# Side-chain swaps in a nanobody against an EFTu-like domain

A tyrosine flanked by histidines marks the site considered here, a surface of strands and loops on a translation elongation factor EFTu-like domain-containing protein. The binder is a 125-residue nanobody. All structures and outcomes are computed from models of the interface rather than measured.

Target sequence: MESWEEEIGQVDHFYSHAHIAGIWLKNGKLKLGDRVHIKGHTTDFEETVTSMQVEHMDVREAKPGMHVGIPVHDKVREHDRVFIIHQ

Starting nanobody: EVQLVESGGGLVQPGGSLRLSCAASGFTFSNYVMSWVRQAPGKGLEWVATIRADGVHKYYVDSVKGRFTISRDNAKKSLYLQMNSLRAEDTAVYYCARIGIGSGPDNDFDLIDHRGQGTLVTVSS

Computed backbone of the complex, before any changes:
Amino acid sequence: MESWEEEIGQVDHFYSHAHIAGIWLKNGKLKLGDRVHIKGHTTDFEETVTSMQVEHMDVREAKPGMHVGIPVHDKVREHDRVFIIHQ
Amino acid sequence: EVQLVESGGGLVQPGGSLRLSCAASGFTFSNYVMSWVRQAPGKGLEWVATIRADGVHKYYVDSVKGRFTISRDNAKKSLYLQMNSLRAEDTAVYYCARIGIGSGPDNDFDLIDHRGQGTLVTVSS
Repeated sequence: MESWEEEIGQVDHFYSHAHIAGIWLKNGKLKLGDRVHIKGHTTDFEETVTSMQVEHMDVREAKPGMHVGIPVHDKVREHDRVFIIHQ
Repeated sequence: EVQLVESGGGLVQPGGSLRLSCAASGFTFSNYVMSWVRQAPGKGLEWVATIRADGVHKYYVDSVKGRFTISRDNAKKSLYLQMNSLRAEDTAVYYCARIGIGSGPDNDFDLIDHRGQGTLVTVSS
């Protein structure tokens, strides 16, 4: 099986107490259950999108132009790049 | 509709322990990041602990690390806070908070889309 990554946006904020990444989507479509790879100078990990909200509403997908919040297991920083992992 | 009901607060001596519980209803509890937050008399709201929906990933403010344990039981729709080695400065009303994941507010507390009435913990000194 081959995988490839599509860059879809970047982190614009980390809510350190709730441990949530705020992500600005620029390209592509992010869906519940997607596997993402977050990469930056101090950041390099994969995360499964287990929940996703836009404007405090649960959504199954988010489109370019949206600010999306997802839980993350490690710290992220502003401008970290976000990729969907396609299999 | 969405309801969060905290219990287990009370009066306890320094060094003692309490276990707080939160009963959730009106939403799919297993989909949400949950937190405990507290408010000491005359003070602002303070984060205590956060737990992801999987029940495994847990995060604590420095002042409670090693003393408090957050946990959840998704089958019972319940959130817990085990508080050990309590100190006078832990005196506060403790709130169960549902975390609404959204776009970038400047204030982390804006992520709290519902919270309960609170339960009072008093640590006598």

Numbering is sequential along each chain, without an antibody scheme. Initially, the nanobody's CDR3 sets Ile101 against target Ile20, Gln53 and Gly69, and Asp108 and Leu111 against target Tyr15. Framework Trp47 and CDR2 meet target His17 to His19, while CDR1 reaches target Asp58 and Pro71. Every swap alters the nanobody, and each variant derives from the running best, initially this design.

## Leu111 to Trp

With Leu111 to Trp in place, predicted binding is far weaker than for the running best. Leucine rests against target Tyr15, whereas the variant has no reliable pose. The indole may be too large for this space.

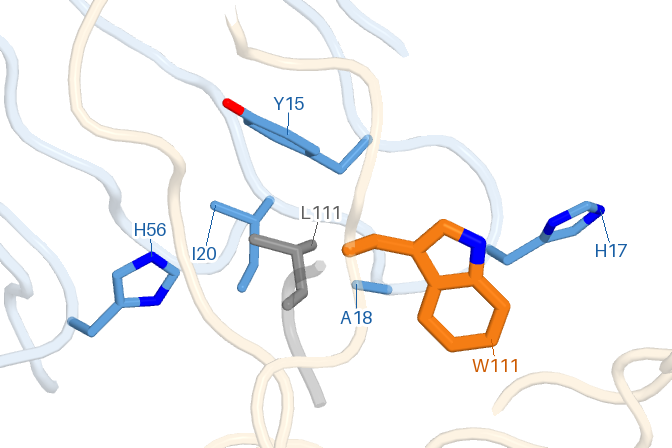
Leu111 to Trp near target Tyr15 and Ile20, with the old side chain gray, the new one orange and target residues blue. The close-ups each come from a single predicted structure, whose polar contacts are dashed; the description keeps to bonds found in a majority of the models.

## Ile99 to Ala, Gly100 to Ala and Gly104 to Ile

This variant is classed as strongly affinity-reducing in prediction. Beforehand, the Gly100 backbone hydrogen-bonds to target His56, while Ile99 and Gly104 only graze the surface. No dependable complex emerges, and the three CDR3 swaps cannot be separated.

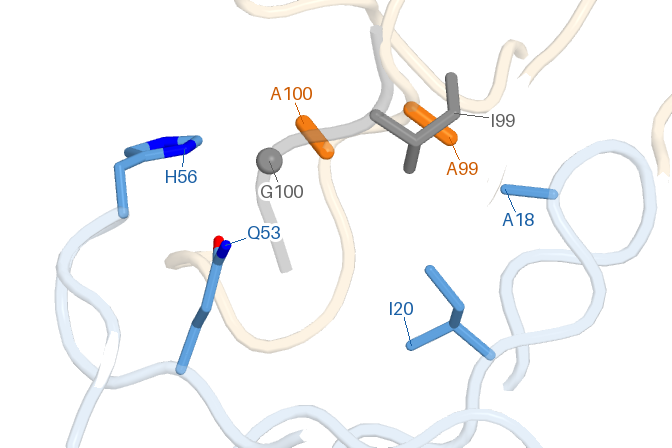
Ile99 to Ala and Gly100 to Ala, laid onto the earlier pose near target Gln53 and His56.

## Asp108 to Tyr

In the model, Asp108 to Tyr seems to hurt binding. Aspartate lies against target Tyr15 and hydrogen-bonds to target His17. A bulky ring plausibly cannot reproduce that short polar link, although the variant's placement is uncertain.

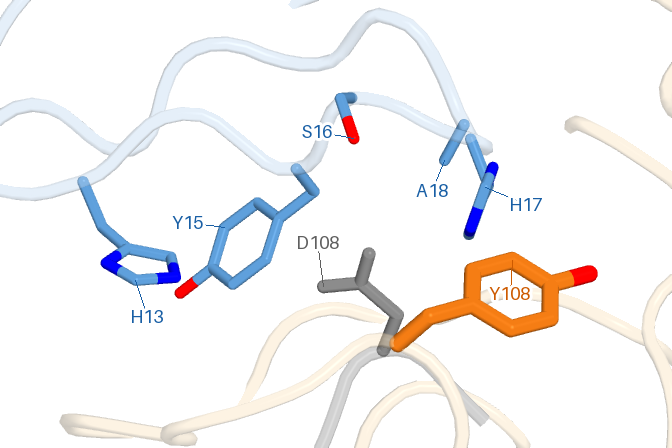
Asp108 to Tyr near target Tyr15 and His17.

## Thr50 to Gln, Ile101 to Thr and Asp110 to Tyr

Modelling these swaps suggests much poorer binding. Nanobody Thr50 bonds to the target's His17 backbone and touches its Ala18, Ile101 supplies nonpolar packing, and Asp110 only brushes target His56. Disturbing either of the first two could explain the loss, but no trustworthy pose confirms it.

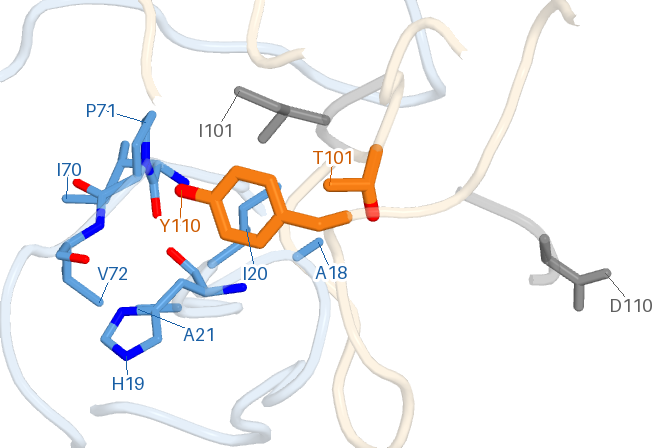
Ile101 to Thr and Asp110 to Tyr, laid onto the earlier pose near target Ile20 and Pro71.

## Pro105 to Asp

With Pro105 to Asp in CDR3, expected binding is about the same. Proline skims target His13 and Tyr15, whereas aspartate leans on that tyrosine and bonds to it through its own backbone. The added contacts bring no evident benefit, and the starting design stays.

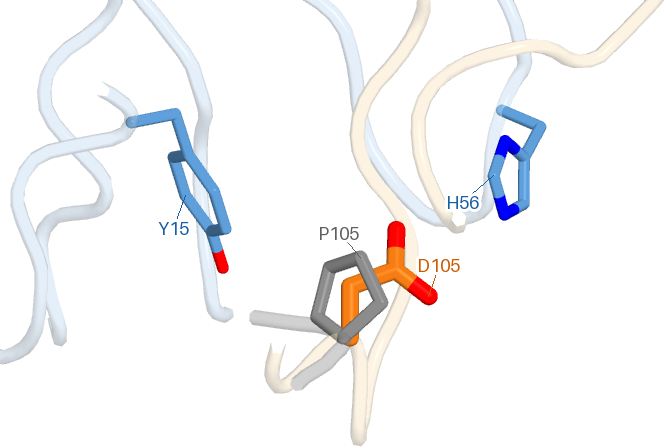
Pro105 to Asp with target Tyr15 and His56.

## Ile101 to Phe

The prediction classes Ile101 to Phe as strongly affinity-enhancing. Isoleucine contacts target Ile20, Gln53 and Gly69; phenylalanine keeps the latter two and extends to target Tyr15, Gly22, His67 and Val68. Its backbone retains a hydrogen bond to target Gln53 and gains one to the backbone of target His56.

The target's two glycines probably leave a shallow surface that a broad ring covers better than a branched chain. Nanobody Leu111 also reaches target Ile20, and Phe101 is carried forward.

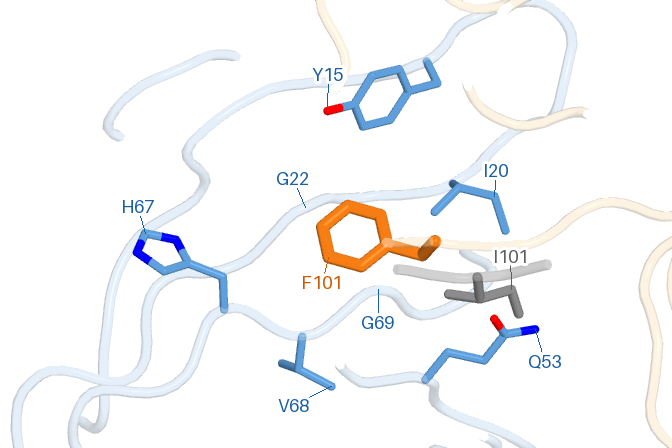
Ile101 to Phe among target Tyr15, Gly22, Gln53, His67 and Gly69.

## Tyr59 to Gln

Tyr59 to Gln appears to hurt modelled binding badly. Both side chains contact target His19 from CDR2, so an aromatic face may matter more than contact alone. Changes at target His17 may contribute: nanobody Asp108 loses a hydrogen bond there, although Trp47 gains one to its backbone.

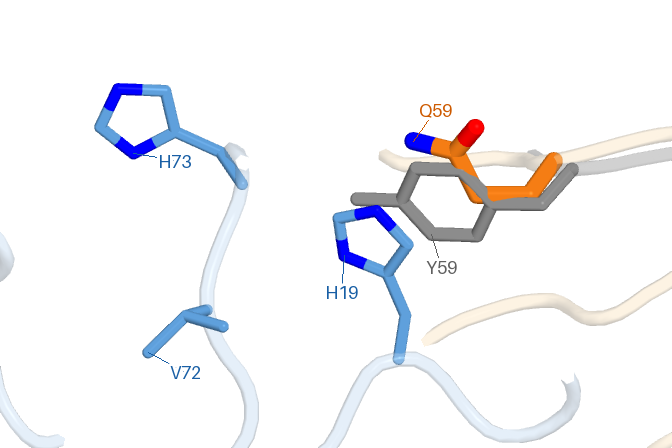
Tyr59 to Gln near target His19 and His73.

## Tyr59 to Gln, Ile99 to Trp and Phe101 to Glu

Computation suggests far poorer binding for this combination, which has no credible pose. It repeats the unfavorable Gln59, enlarges a residue whose backbone bonds to target Gln53, and replaces the Phe101 ring with a charge. Burying that carboxylate would probably be costly, though its share is unknown.

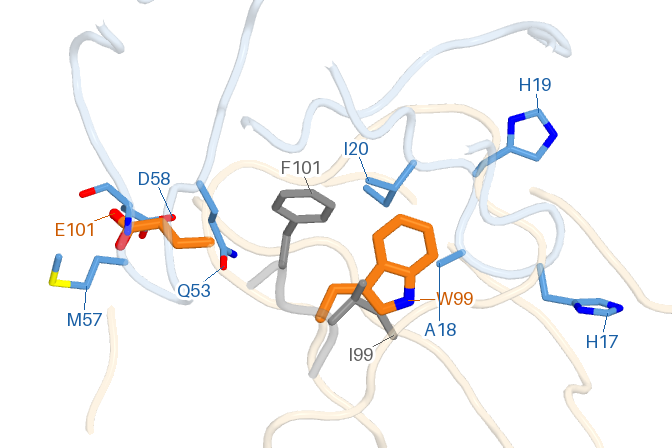
Phe101 to Glu and Ile99 to Trp, laid onto the earlier pose near target Ile20 and Gln53.

## Asn31 to Ser, Ile99 to Leu and Gly100 to Gln

With these swaps, predicted binding is weaker than for the running best. Ser31 makes no lasting contact, Leu99 trades a backbone bond to target Gln53 for contact with target Ala18, and Gln100 engages target Gln53 and His56. Meanwhile, nanobody Tyr32 and Leu111 lose their packing against target Asp58 and Ile20, respectively, perhaps outweighing the gains.

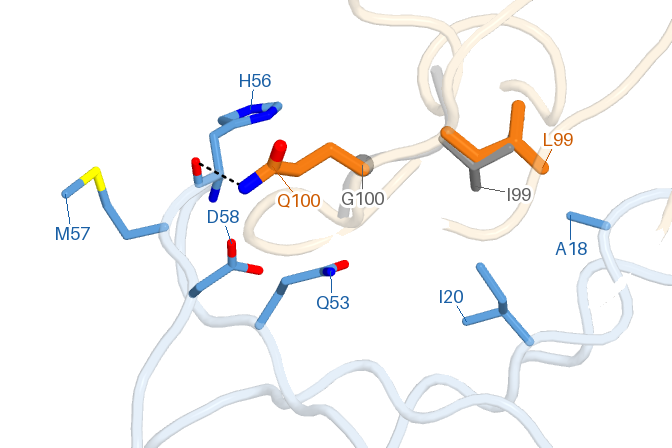
Gly100 to Gln and Ile99 to Leu near target Ala18, Gln53 and His56.

## Asn31 to Ile, Arg52 to Lys and Asp113 to Met

This variant is computed to be affinity-reducing. Lys52 preserves the salt bridge to target Glu47, but exchanges arginine's hydrogen bond to target Thr50 and contact with Pro71 for the target's Val72 and His73. Ile31 remains peripheral, and Met113 meets target His56. Arginine's broader bonding group may fit better, but that swap is not isolated.

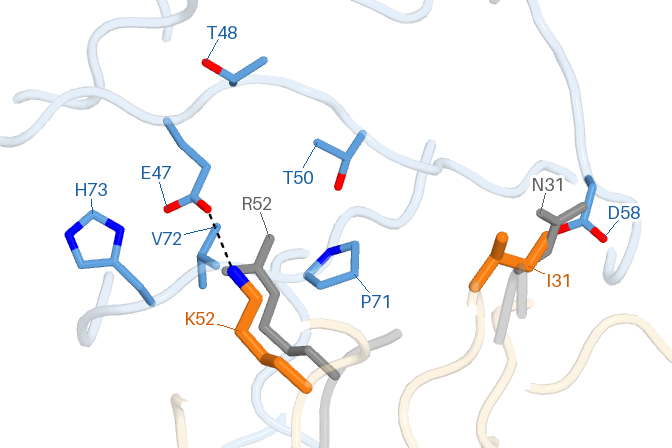
Arg52 to Lys and Asn31 to Ile with target Glu47, Thr50 and Pro71.

## Tyr32 to Lys, Phe101 to Tyr and Leu111 to Asp

Together these swaps seem binding-neutral in the model and are not retained. Lys32 forms a salt bridge with target Asp58, and Tyr101 keeps a ring against target Gln53 and Gly69 while bonding to target Ser51. Asp111 gives up leucine's packing against target Tyr15 and Ile20, so gains and losses may cancel.

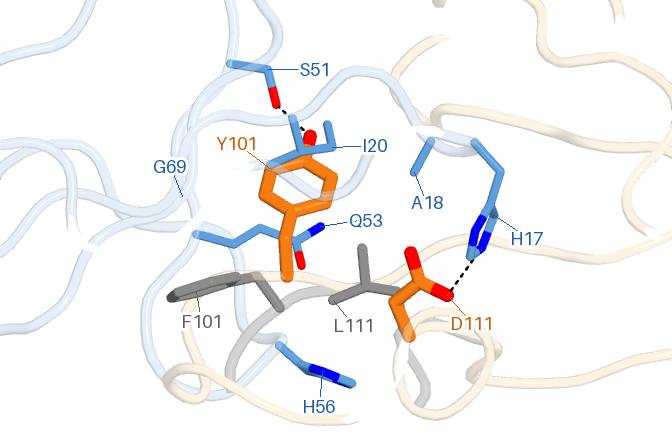
Phe101 to Tyr and Leu111 to Asp near target Ile20, Ser51 and Gln53.

## Tyr32 to His, Asn107 to Trp and Leu111 to Met

Prediction suggests much poorer binding for this variant. His32 still bonds to target Asp58, Met111 retains leucine's partners, and Trp107 reaches target His17 and Ala18. However, nanobody Pro105 and Asp108 lose their packing against target Tyr15, and Asp108 its bond to the target's His17 backbone. The tryptophan may displace its CDR3 neighbors, though the other swaps could contribute.

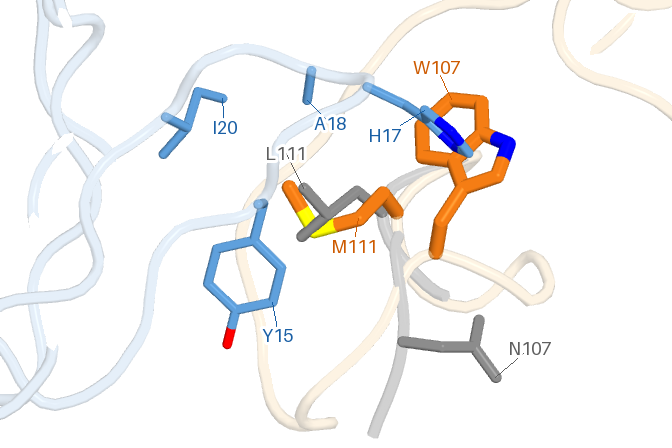
Leu111 to Met and Asn107 to Trp near target Tyr15, His17 and Ala18.

## Ser103 to Gly, Gly104 to Ile and Pro105 to Ser

With these CDR3 swaps in place, predicted binding is stronger than for the running best. Where glycine has no stable contact, Ile104 lies against target Asp12, Gly22 and His67. Ser105 replaces proline's packing against target Tyr15 with a backbone hydrogen bond, and Gly103 grazes the same residue.

A more flexible loop may let the isoleucine settle, but Ile104 also occurs in an earlier, far weaker combination, so the credit belongs to the set. All three swaps are carried forward.

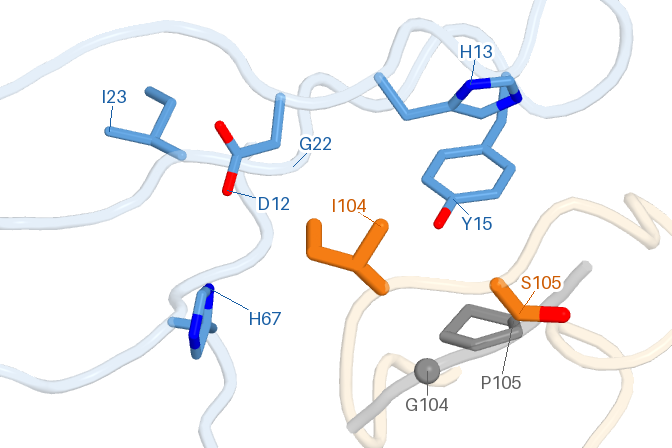
Gly104 to Ile and Pro105 to Ser near target Asp12, Tyr15 and His67.

## Leu111 to Val

The model classes Leu111 to Val as affinity-neutral. The shorter valine keeps target Tyr15 but loses target Ile20, which nanobody Ile99 now contacts, possibly in compensation. Leucine stays in the running best.

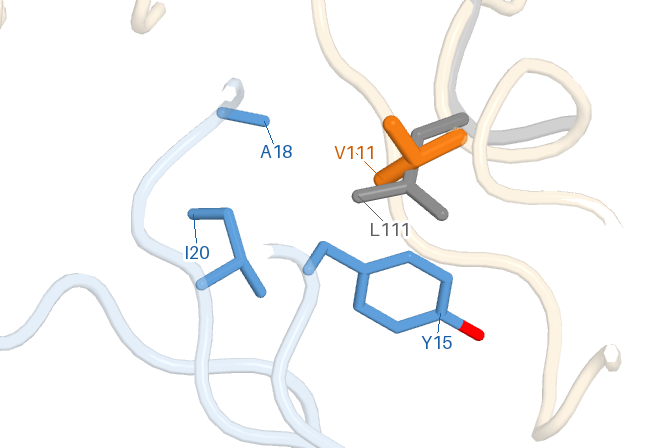
Leu111 to Val near target Tyr15, Ala18 and Ile20.

## Tyr32 to Gln

Tyr32 to Gln seems to help predicted binding and is carried forward. In CDR1, glutamine preserves the hydrogen bond to target Asp58 without the ring's packing. Nanobody Phe101 leaves target Tyr15 and gains target Ile20, Met52 and Pro71. The local contacts do not explain the improvement, which may come from this resettling.

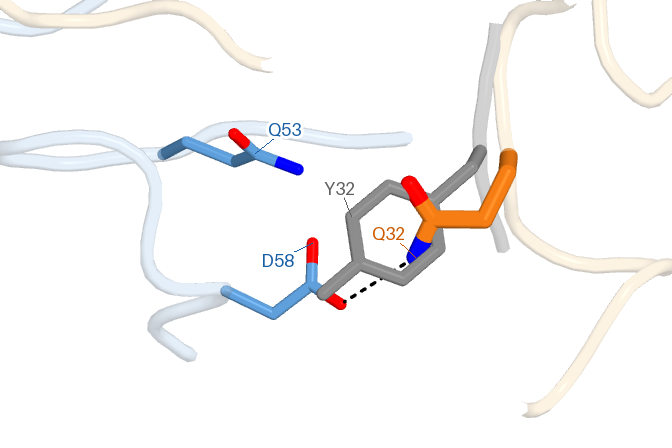
Tyr32 to Gln near target Gln53 and Asp58.

## Thr50 to Lys, Tyr59 to Gln and Ser105 to Met

Modelling these swaps suggests far poorer binding, with no reliable pose. The replaced residues engage target His17 and Ala18, His19, and Tyr15, respectively. Gln59 is already unfavorable alone, and a long, charged lysine may fit poorly where threonine meets the target backbone. The running best is unchanged.

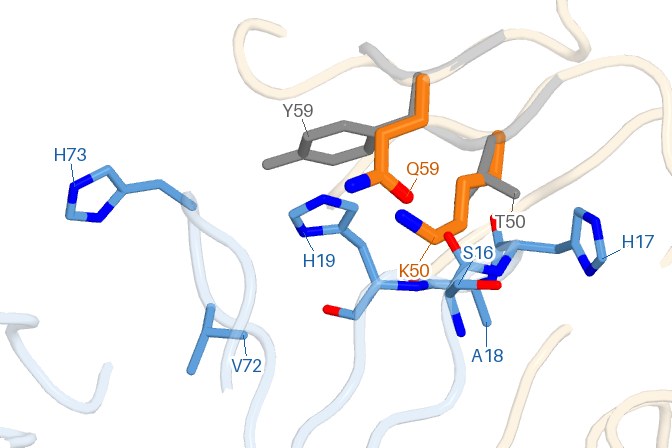
Thr50 to Lys and Tyr59 to Gln, laid onto the earlier pose near target His17, Ala18 and His19.

## The resulting design

The overall best combines Tyr32 to Gln, Ile101 to Phe, Ser103 to Gly, Gly104 to Ile and Pro105 to Ser. Its interface is confidently modelled, and its predicted binding is far better than at the start.

Final nanobody: EVQLVESGGGLVQPGGSLRLSCAASGFTFSNQVMSWVRQAPGKGLEWVATIRADGVHKYYVDSVKGRFTISRDNAKKSLYLQMNSLRAEDTAVYYCARIGFGGISDNDFDLIDHRGQGTLVTVSS

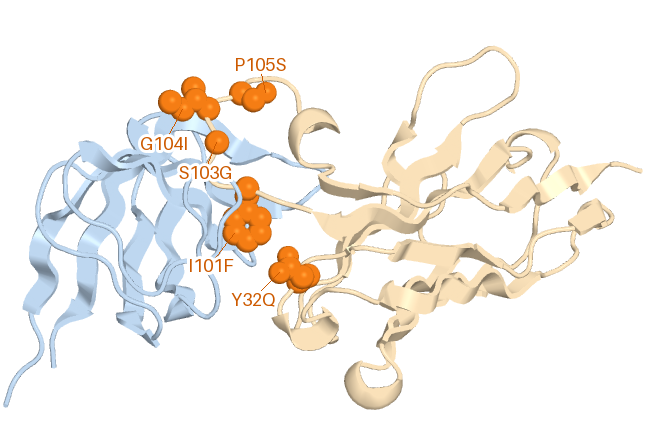
The final complex, with the target pale blue, the nanobody pale orange and side chains that differ from the start as orange spheres.

## What the target favors

The predictions most clearly favor an aromatic ring at nanobody position 101, covering the target strands around Gln53 and Gly69 while its backbone bonds to target Gln53 and His56. They also favor Gly103, Ile104 and Ser105 together. In the final model, that isoleucine rests on target Trp24 and His67, and the neighboring backbone bonds to target Tyr15, Glu55 and His67.

Around this core, the favored nanobody pairs polar Gln32 with target Asp58, aromatic Tyr59 with target His19, and compact Asp108 with target His17. It also keeps its own Thr50 against the target's His17 backbone and Arg52 against target Glu47, although that evidence comes only from combined swaps. Position 111 accepts leucine or valine beside target Tyr15.

The predictions disfavor tryptophan at nanobody position 111, tyrosine at 108 and glutamine at 59. Less certainly, they disfavor threonine or glutamate at 101, and new contacts that come at the expense of established ones.